Interviewer: The target is a peptidyl-prolyl cis-trans isomerase, or possibly one domain of it: MEITQTTIEVIKPGDGVNFPSAGDIVTLHYIGTLTDGKVFDSTRDRNSPLTMRIGVGQVIIGLDNAILLMSLGARCRLEIPAHDAYGSRGAGTAIPPNAALIYDVELLGIKQ

The starting binder is a nanobody: EVQLVESGGGLVQAGGSLRLSCVASGIDISGHTLAWYRQPPGNERDWVATILNSLSLQADSVKGRFTVSRDNAKNTLYLQMNSLEPEDTATYYCWDHNKKIWGQGTLVTVSS

Backbone model:
């Protein structure tokens, strides 16, 4: 499977009204996997949603951009190529060089 | 002065197609989150589609029929509307989420 561009597929639609702006604080659940299905991180496994500032480059660009399109309550599957993720360097021991990533992400909250 | 100006609306028969344009002036829309909304007669404004860079997402009611796109060199947002139904009758508005600016709207009437 070759992932050349970040793509977004809706699993559960959001409210179509409340969209985050860059700089907002969002609350997310996510499961991140490699293309072979290996989970490298999951807020669901630890029962602890992530709270973070979106649209400001604090996460990989594929995730940062995709969440800005999601309305409150949406759950989406993202396919993110390495150049929108960790690139040729990878990240630690969990993300090898040139890895494309798959996210299942749910937008639980937006605070401006 | 910053403006968004929609065009391309009109009267079309069910099953037909229209292409809407939204030209921005006074700002560069590159990198902005842009959207189309619509307001059916006597109803509230509903979200139609959003685009950020190459990523886009559409409301379920228009999925597979409408395609949002952009041309940054022309500072223009597009909405290609295919397989139009009478329920698509509405005033269509362009929205720049980064600047919180609406266009003036363009009326689409779909007759049976």
């Amino acid at each position: 499977m070759e992932i050349t561009q970040t793509t977004i597929e809706v699993i559960k639609p959001g409210d179509g009204v409340n969209f985050p702006s860059a700089g907002d604080i969002v609350t997310l659940h996510y499961i991140g996997t490699l293309t072979d299905g290996k989970v490298f991180d999951s807020t669901r496994d630890r029962n602890s949603p992530l709270t973070m500032r979106i649209g400001v480059g604090q996460v990989i660009i594929g995730l940062d951009n995709a969440i800005l399109l999601m309305s409150l309550g949406a759950r989406c599957r993202l396919e993110i190529p390495a150049h929108d993720a960790y690139g040729s360097r990878g990240a630690g021991t969990a993300i090898p060089p040139n890895a494309a990533l798959i996210y299942d992400v749910e937008l639980l909250g937006i605070k401006q | 002065e910053v403006q968004l100006v929609e065009s391309g609306g009109g009267l079309v028969q069910a099953g037909g197609s229209l292409r809407l344009s939204c030209v921005a002036s006074g700002i560069d829309i590159s990198g902005h989150t842009l959207a189309w909304y619509r307001q059916p007669p006597g109803n509230e404004r509903d979200w139609v589609a959003t685009i950020l860079n190459s990523l886009s997402l559409q409301a379920d009611s228009v999925k597979g029929r409408f395609t949002v796109s952009r041309d940054n060199a022309k500072n223009t947002l597009y909405l290609q509307m295919n397989s139009l139904e009478p329920e698509d009758t509405a005033t269509y508005y362009c929205w720049d989420h980064n600047k919180k600016i609406w266009g003036q709207g363009t009326l689409v009437t779909v007759s049976s």

Where do they meet?

Designer: Numbering sequentially along each chain, the binder's CDR2 residues Leu52, Leu55 and Leu57 cover a patch made of the target's helical Asn65, Ala66, Leu68 and Leu69, its strand residues Ile8 and Val10, and nearby Thr6. Framework Trp47 rests on the target's Gly16 and Phe19. In CDR3, His97 hydrogen-bonds to the target's Phe19 and Pro20 backbone, and both His97 and Lys100 bond to its Ser21. Every structure here, and every rise, fall or tie, is computed rather than measured.

Interviewer: How does L55H compare with the starting design?

Designer: It is a large predicted loss. The binder's Leu55 lies against the target's Thr6, Asn65, Ala66 and Leu69, whereas the histidine mutant has no reliable docked arrangement. A polar ring is probably a poor replacement for a hydrocarbon chain here. The starting design remains the incumbent, the best so far.

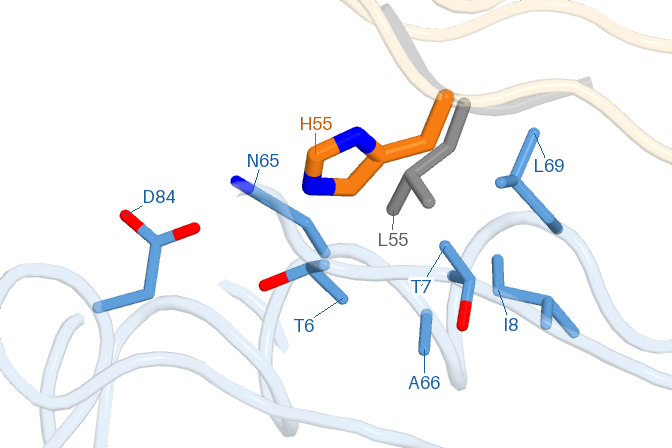
L55H, with the old side chain in gray, the new one in orange and target residues in blue, including Thr6, Asn65, Ala66 and Leu69. Dashes in these pictures mark polar contacts in a single prediction; only those that persist from model to model count as bonds in the text.

Interviewer: What about L57N, also in CDR2?

Designer: Predicted binding is improved. Leu57 touches the target's Ile8, Val10 and Leu69. Asparagine gives up Val10, keeps the other contacts and adds a hydrogen bond to the Leu69 backbone, while the binder's Thr50 also comes to rest on Leu69. That bond plausibly explains the gain, since an amide can pair with a backbone group as leucine's side chain cannot. This mutant becomes the incumbent.

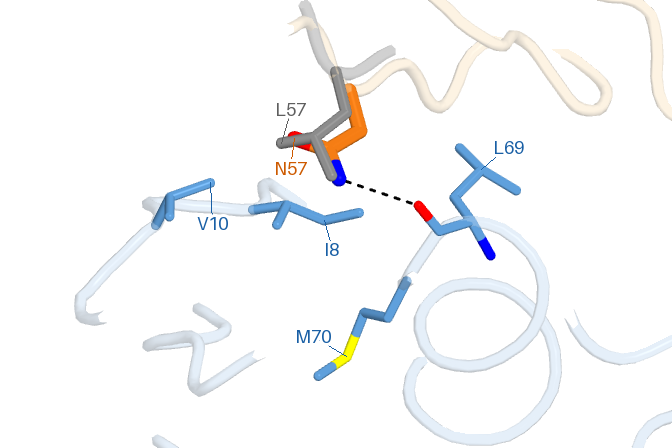
L57N beside the target's Ile8, Val10, Leu69 and Met70.

Interviewer: And S56T, next door?

Designer: It scores above the incumbent and is carried forward. Serine and threonine both merely graze the target's Ile8 and Leu69, so the contacts offer no explanation. Threonine keeps the hydroxyl and adds a methyl branch, which might steady the loop.

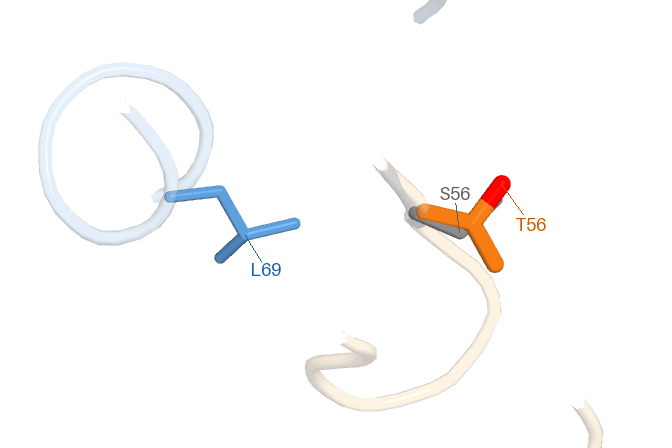
S56T near the target's Leu69.

Interviewer: What does N53H do?

Designer: The substitution is predicted to be advantageous, and it stays. This CDR2 position only brushes the target's Asn65, whether it carries an amide or an imidazole ring. The cause of the gain is unclear.

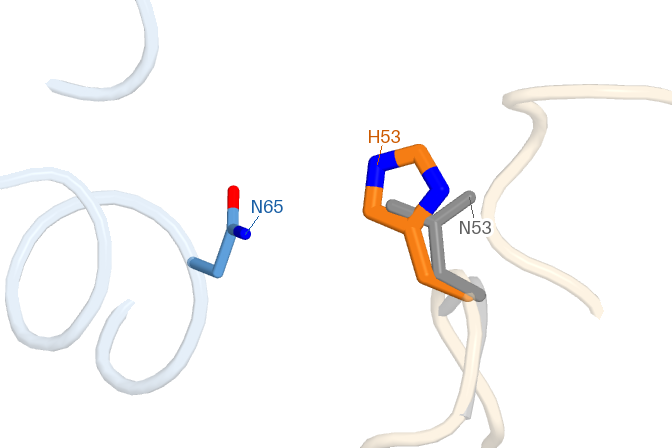
N53H near the target's Asn65.

Interviewer: How does L52I fare?

Designer: It ranks far worse, so leucine is retained. Leu52 sits on the target helix against Asn65, Leu68 and Leu69. Isoleucine no longer reaches Leu68, although the binder's His97 gains packing against the target's Ser21. The side chains are equally large and similarly greasy, so I suspect shape: isoleucine branches closer to the backbone, which may spoil the fit.

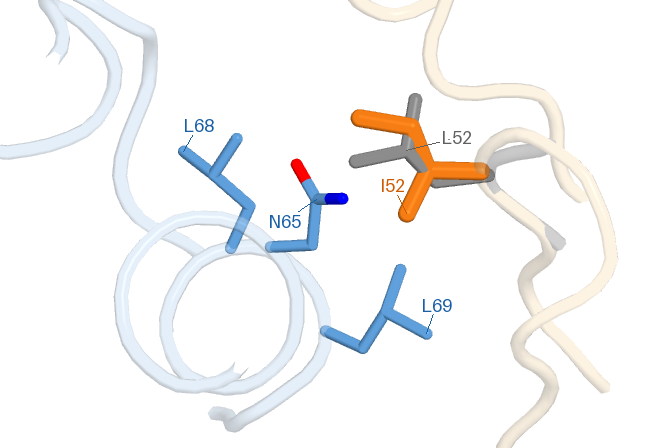
L52I with the target's Asn65, Leu68 and Leu69.

Interviewer: What happens with L55T?

Designer: Predicted binding is reduced. In the incumbent, Leu55 spans the target's Thr6, Thr7, Ile8, Asn65, Ala66 and Leu69. Threonine holds only Ile8 and Leu69, and the binder's Lys100 loses its hydrogen bond to the target's Ser21. The shorter, more polar side chain seems unable to fill the space between strand and helix. Leu55 stays.

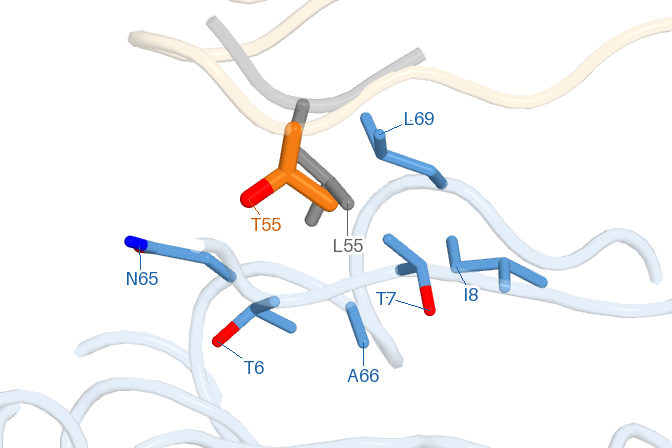
L55T among the target's Thr6, Thr7, Ile8, Asn65, Ala66 and Leu69.

Interviewer: And L52E?

Designer: It scores far below the incumbent and is dropped. Leucine's packing on the target's Asn65, Leu68 and Leu69 gives way to a complex that cannot be modelled with confidence. Pressing a carboxylate against those leucines would probably strip away its water without supplying a charged partner.

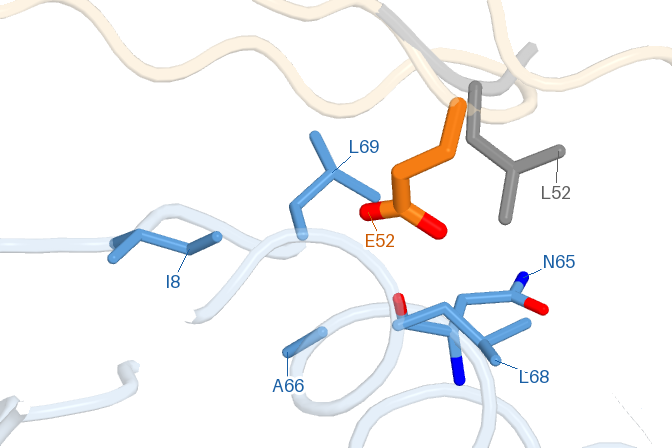
L52E laid onto the earlier design's pose, near the target's Asn65, Leu68 and Leu69.

Interviewer: What does T56L give?

Designer: A predicted loss, so threonine remains. Leucine skims the target's Ile8 and Leu69 just as threonine does, and its extra hydrocarbon finds no real packing. The contacts leave the drop unexplained, though this position may prefer something small and polar.

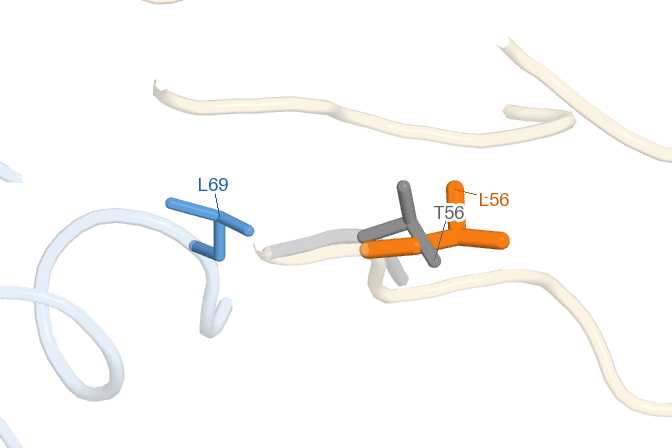
T56L near the target's Leu69.

Interviewer: How about L55E?

Designer: That is predicted to be severely damaging, and the incumbent stands. Leucine bridges the target's Ile8 strand and Leu69 helix, while glutamate leaves the binder without a dependable placement. As with histidine and threonine, polarity seems unwelcome here, and burying a full charge is generally costly.

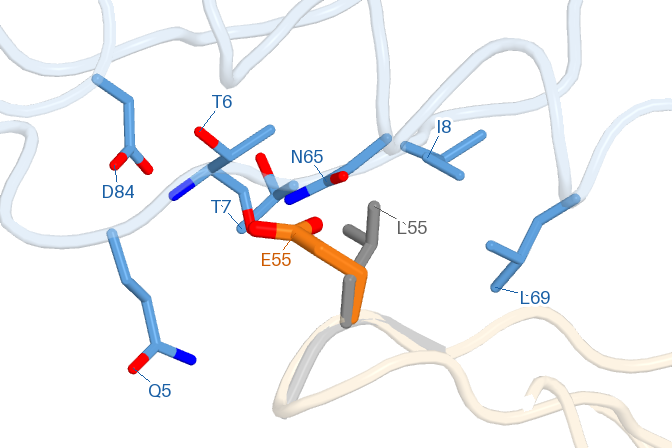
L55E laid onto the earlier design's pose, near the target's Thr6, Ile8, Asn65, Leu69 and Asp84.

Interviewer: Where does T56W rank?

Designer: Worse than the incumbent, so it is set aside. Despite its size, tryptophan has only the same glancing contact with the target's Ile8 and Leu69, and the binder's neighboring Asn57 stops packing against Leu69. Bulk here may disturb the loop while adding nothing to the interface.

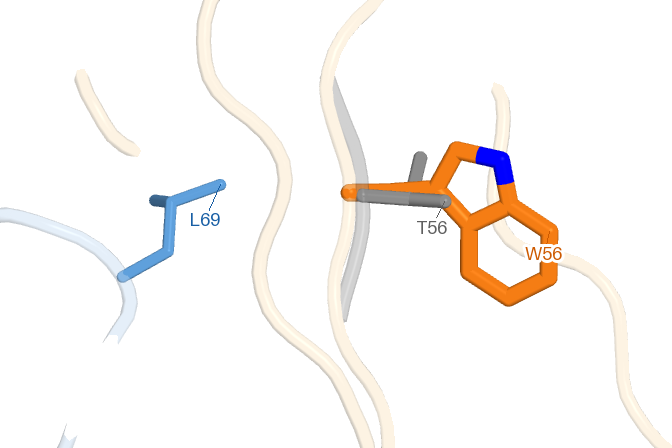
T56W near the target's Leu69.

Interviewer: What about N98T, in CDR3?

Designer: Predicted binding is essentially unchanged. Neither asparagine nor threonine makes lasting contact with the target, which fits a neutral exchange of small polar residues. The incumbent keeps Asn98.

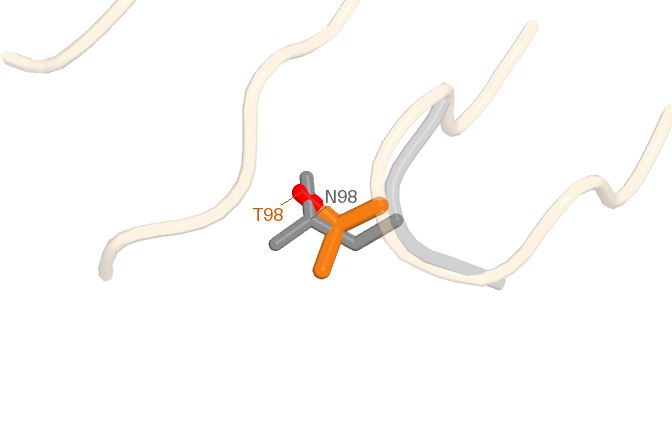
N98T, with no target residue close enough to be drawn.

Interviewer: And D28S, in CDR1?

Designer: It is predicted to be tolerated, ranking about level with the incumbent. The position has no steady target partner before or after, so removing its negative charge appears to matter little. The substitution is not carried forward.

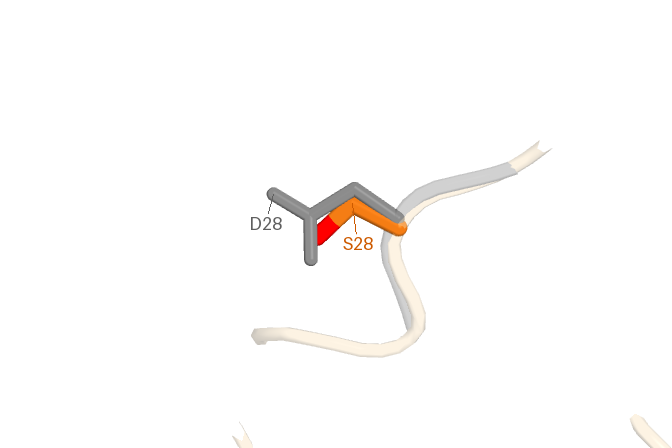
D28S, with no target residue near enough to show.

Interviewer: What is the result for L52F?

Designer: A large predicted loss, leaving Leu52 in place. Phenylalanine touches the same target residues as leucine, Asn65, Leu68 and Leu69, but the bond from the binder's Lys100 to the target's Ser21 disappears. Those contacts hardly account for such a drop. Perhaps the broad, rigid ring changes how the binder sits, since touching the same residues does not guarantee the same fit.

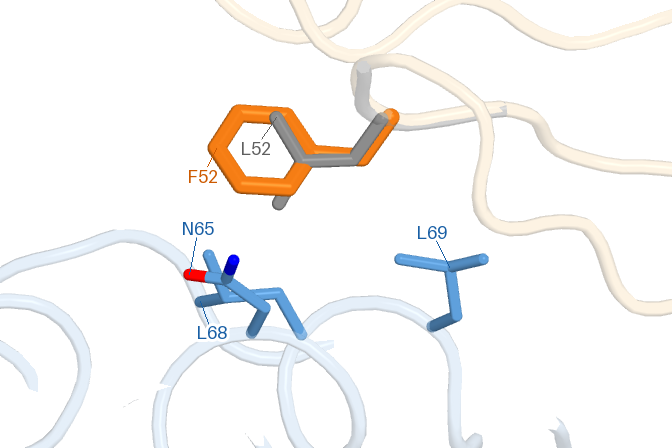
L52F with the target's Asn65, Leu68 and Leu69.

Interviewer: And L52W?

Designer: Predicted binding is sharply reduced, and the incumbent is kept. Where leucine nestles against the target helix, tryptophan yields no trustworthy binding geometry. Its double ring may simply be too big. Together with isoleucine, glutamate and phenylalanine, it suggests that this position needs leucine's shape as well as its nonpolar character.

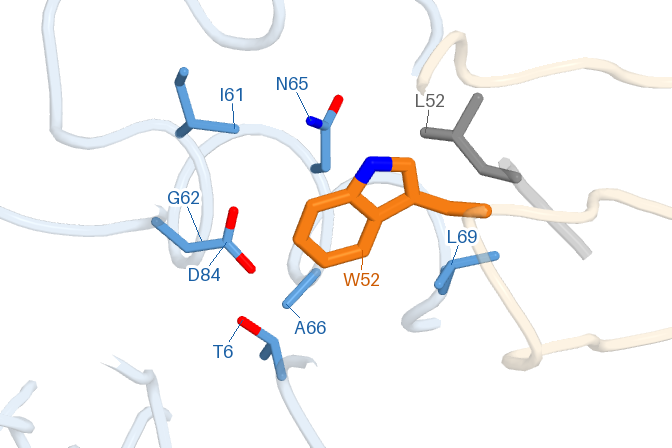
L52W with target residues including Thr6, Ile61, Gly62, Asn65, Ala66 and Leu69.

Interviewer: How does L55F compare?

Designer: It scores below the incumbent and is not adopted. Phenylalanine keeps the target's Thr6 and Asn65 and reaches Gly62, but loses leucine's contacts with Thr7, Ile8, Ala66 and Leu69. The binder's Lys100 also lets go of the target's Ser21. The ring appears to settle away from the nonpolar center of the patch, so greasiness alone seems insufficient here too.

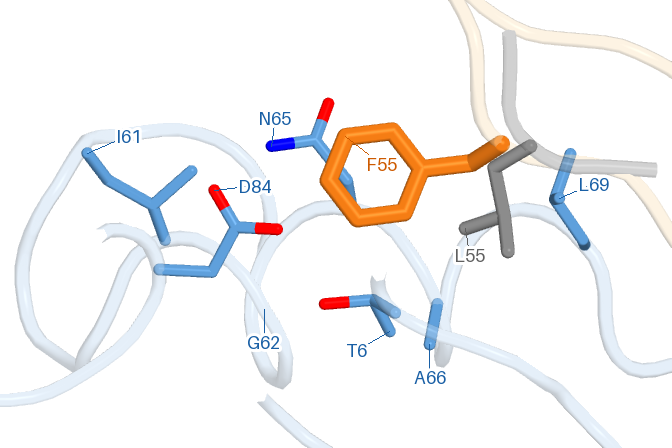
L55F with target residues including Thr6, Gly62, Asn65, Ala66 and Leu69.

Interviewer: What does N57H do?

Designer: The mutant ranks worse, so Asn57 stays. Histidine preserves the packing against the target's Ile8 and Leu69 but lacks the hydrogen bond to the Leu69 backbone. Asparagine thus outranks both leucine and histidine, neither of which makes that bond. I infer that the amide's reach and geometry matter more than polarity alone.

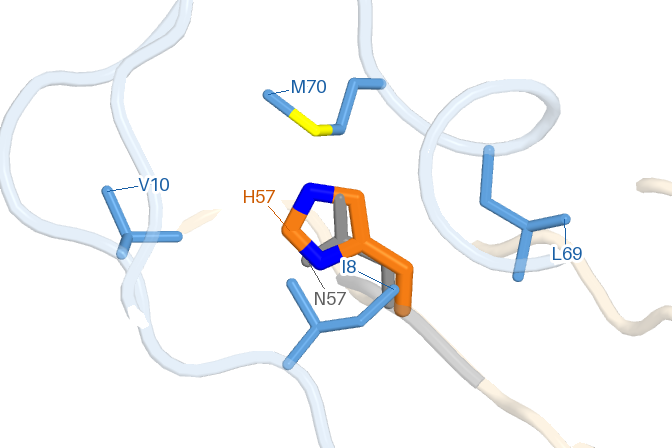
N57H beside the target's Ile8, Val10, Leu69 and Met70.

Interviewer: And H97K, in CDR3?

Designer: It is a predicted gain and becomes the incumbent. By this stage, His97 hydrogen-bonds to the target's Phe19 backbone and to Ser21. Lysine instead bonds to the Pro20 backbone and lies against Ser21. Its flexible chain may bring a charged amine within better reach of a backbone carbonyl. Meanwhile, the binder's Leu52 loses the target's Leu68, and Lys100 loses its bond to Ser21. Neither contact therefore looks essential, and their loss probably does not by itself explain the earlier drops.

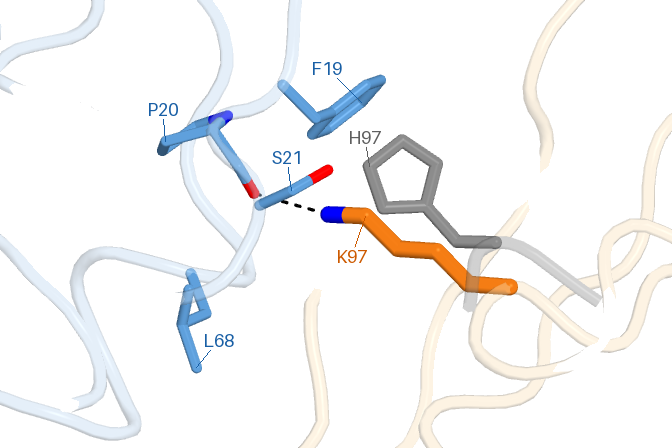
H97K with the target's Phe19, Pro20, Ser21 and Leu68.

Interviewer: Which design is best overall?

Designer: The one combining N53H, S56T, L57N and H97K, which ranks far better than the start and has a confidently predicted interface. Its sequence is: EVQLVESGGGLVQAGGSLRLSCVASGIDISGHTLAWYRQPPGNERDWVATILHSLTNQADSVKGRFTVSRDNAKNTLYLQMNSLEPEDTATYYCWDKNKKIWGQGTLVTVSS

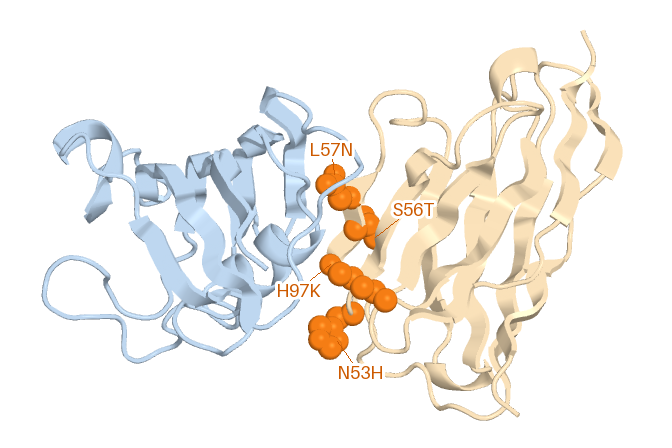
The whole final complex, with the target in pale blue, the binder in pale orange and side chains that differ from the start as orange spheres.

Interviewer: What does this target want from a binder?

Designer: The predictions favor a closely fitted nonpolar core, with the binder's Leu52 against the target's Asn65 and Leu69, and Leu55 bridging that helix and the stretch from Thr6 to Ile8. Beside them, they favor polar side chains that reach target backbone: Asn57 to Leu69, and Lys97 to Pro20. The binder's Trp47, Thr50 and Asp60 add packing on the target's Gly16 and Phe19, Leu69, and Pro13 respectively, although their importance is untested.

At the rim of the binder's interface, Thr56 and His53 are preferred for reasons the contacts do not reveal, while the substitutions at 28 and 98 make little difference. The predictions argue against bulky hydrophobic residues at 56, against giving up the backbone bond at 57, and above all against charge, aromatic rings or altered branching at 52 and 55.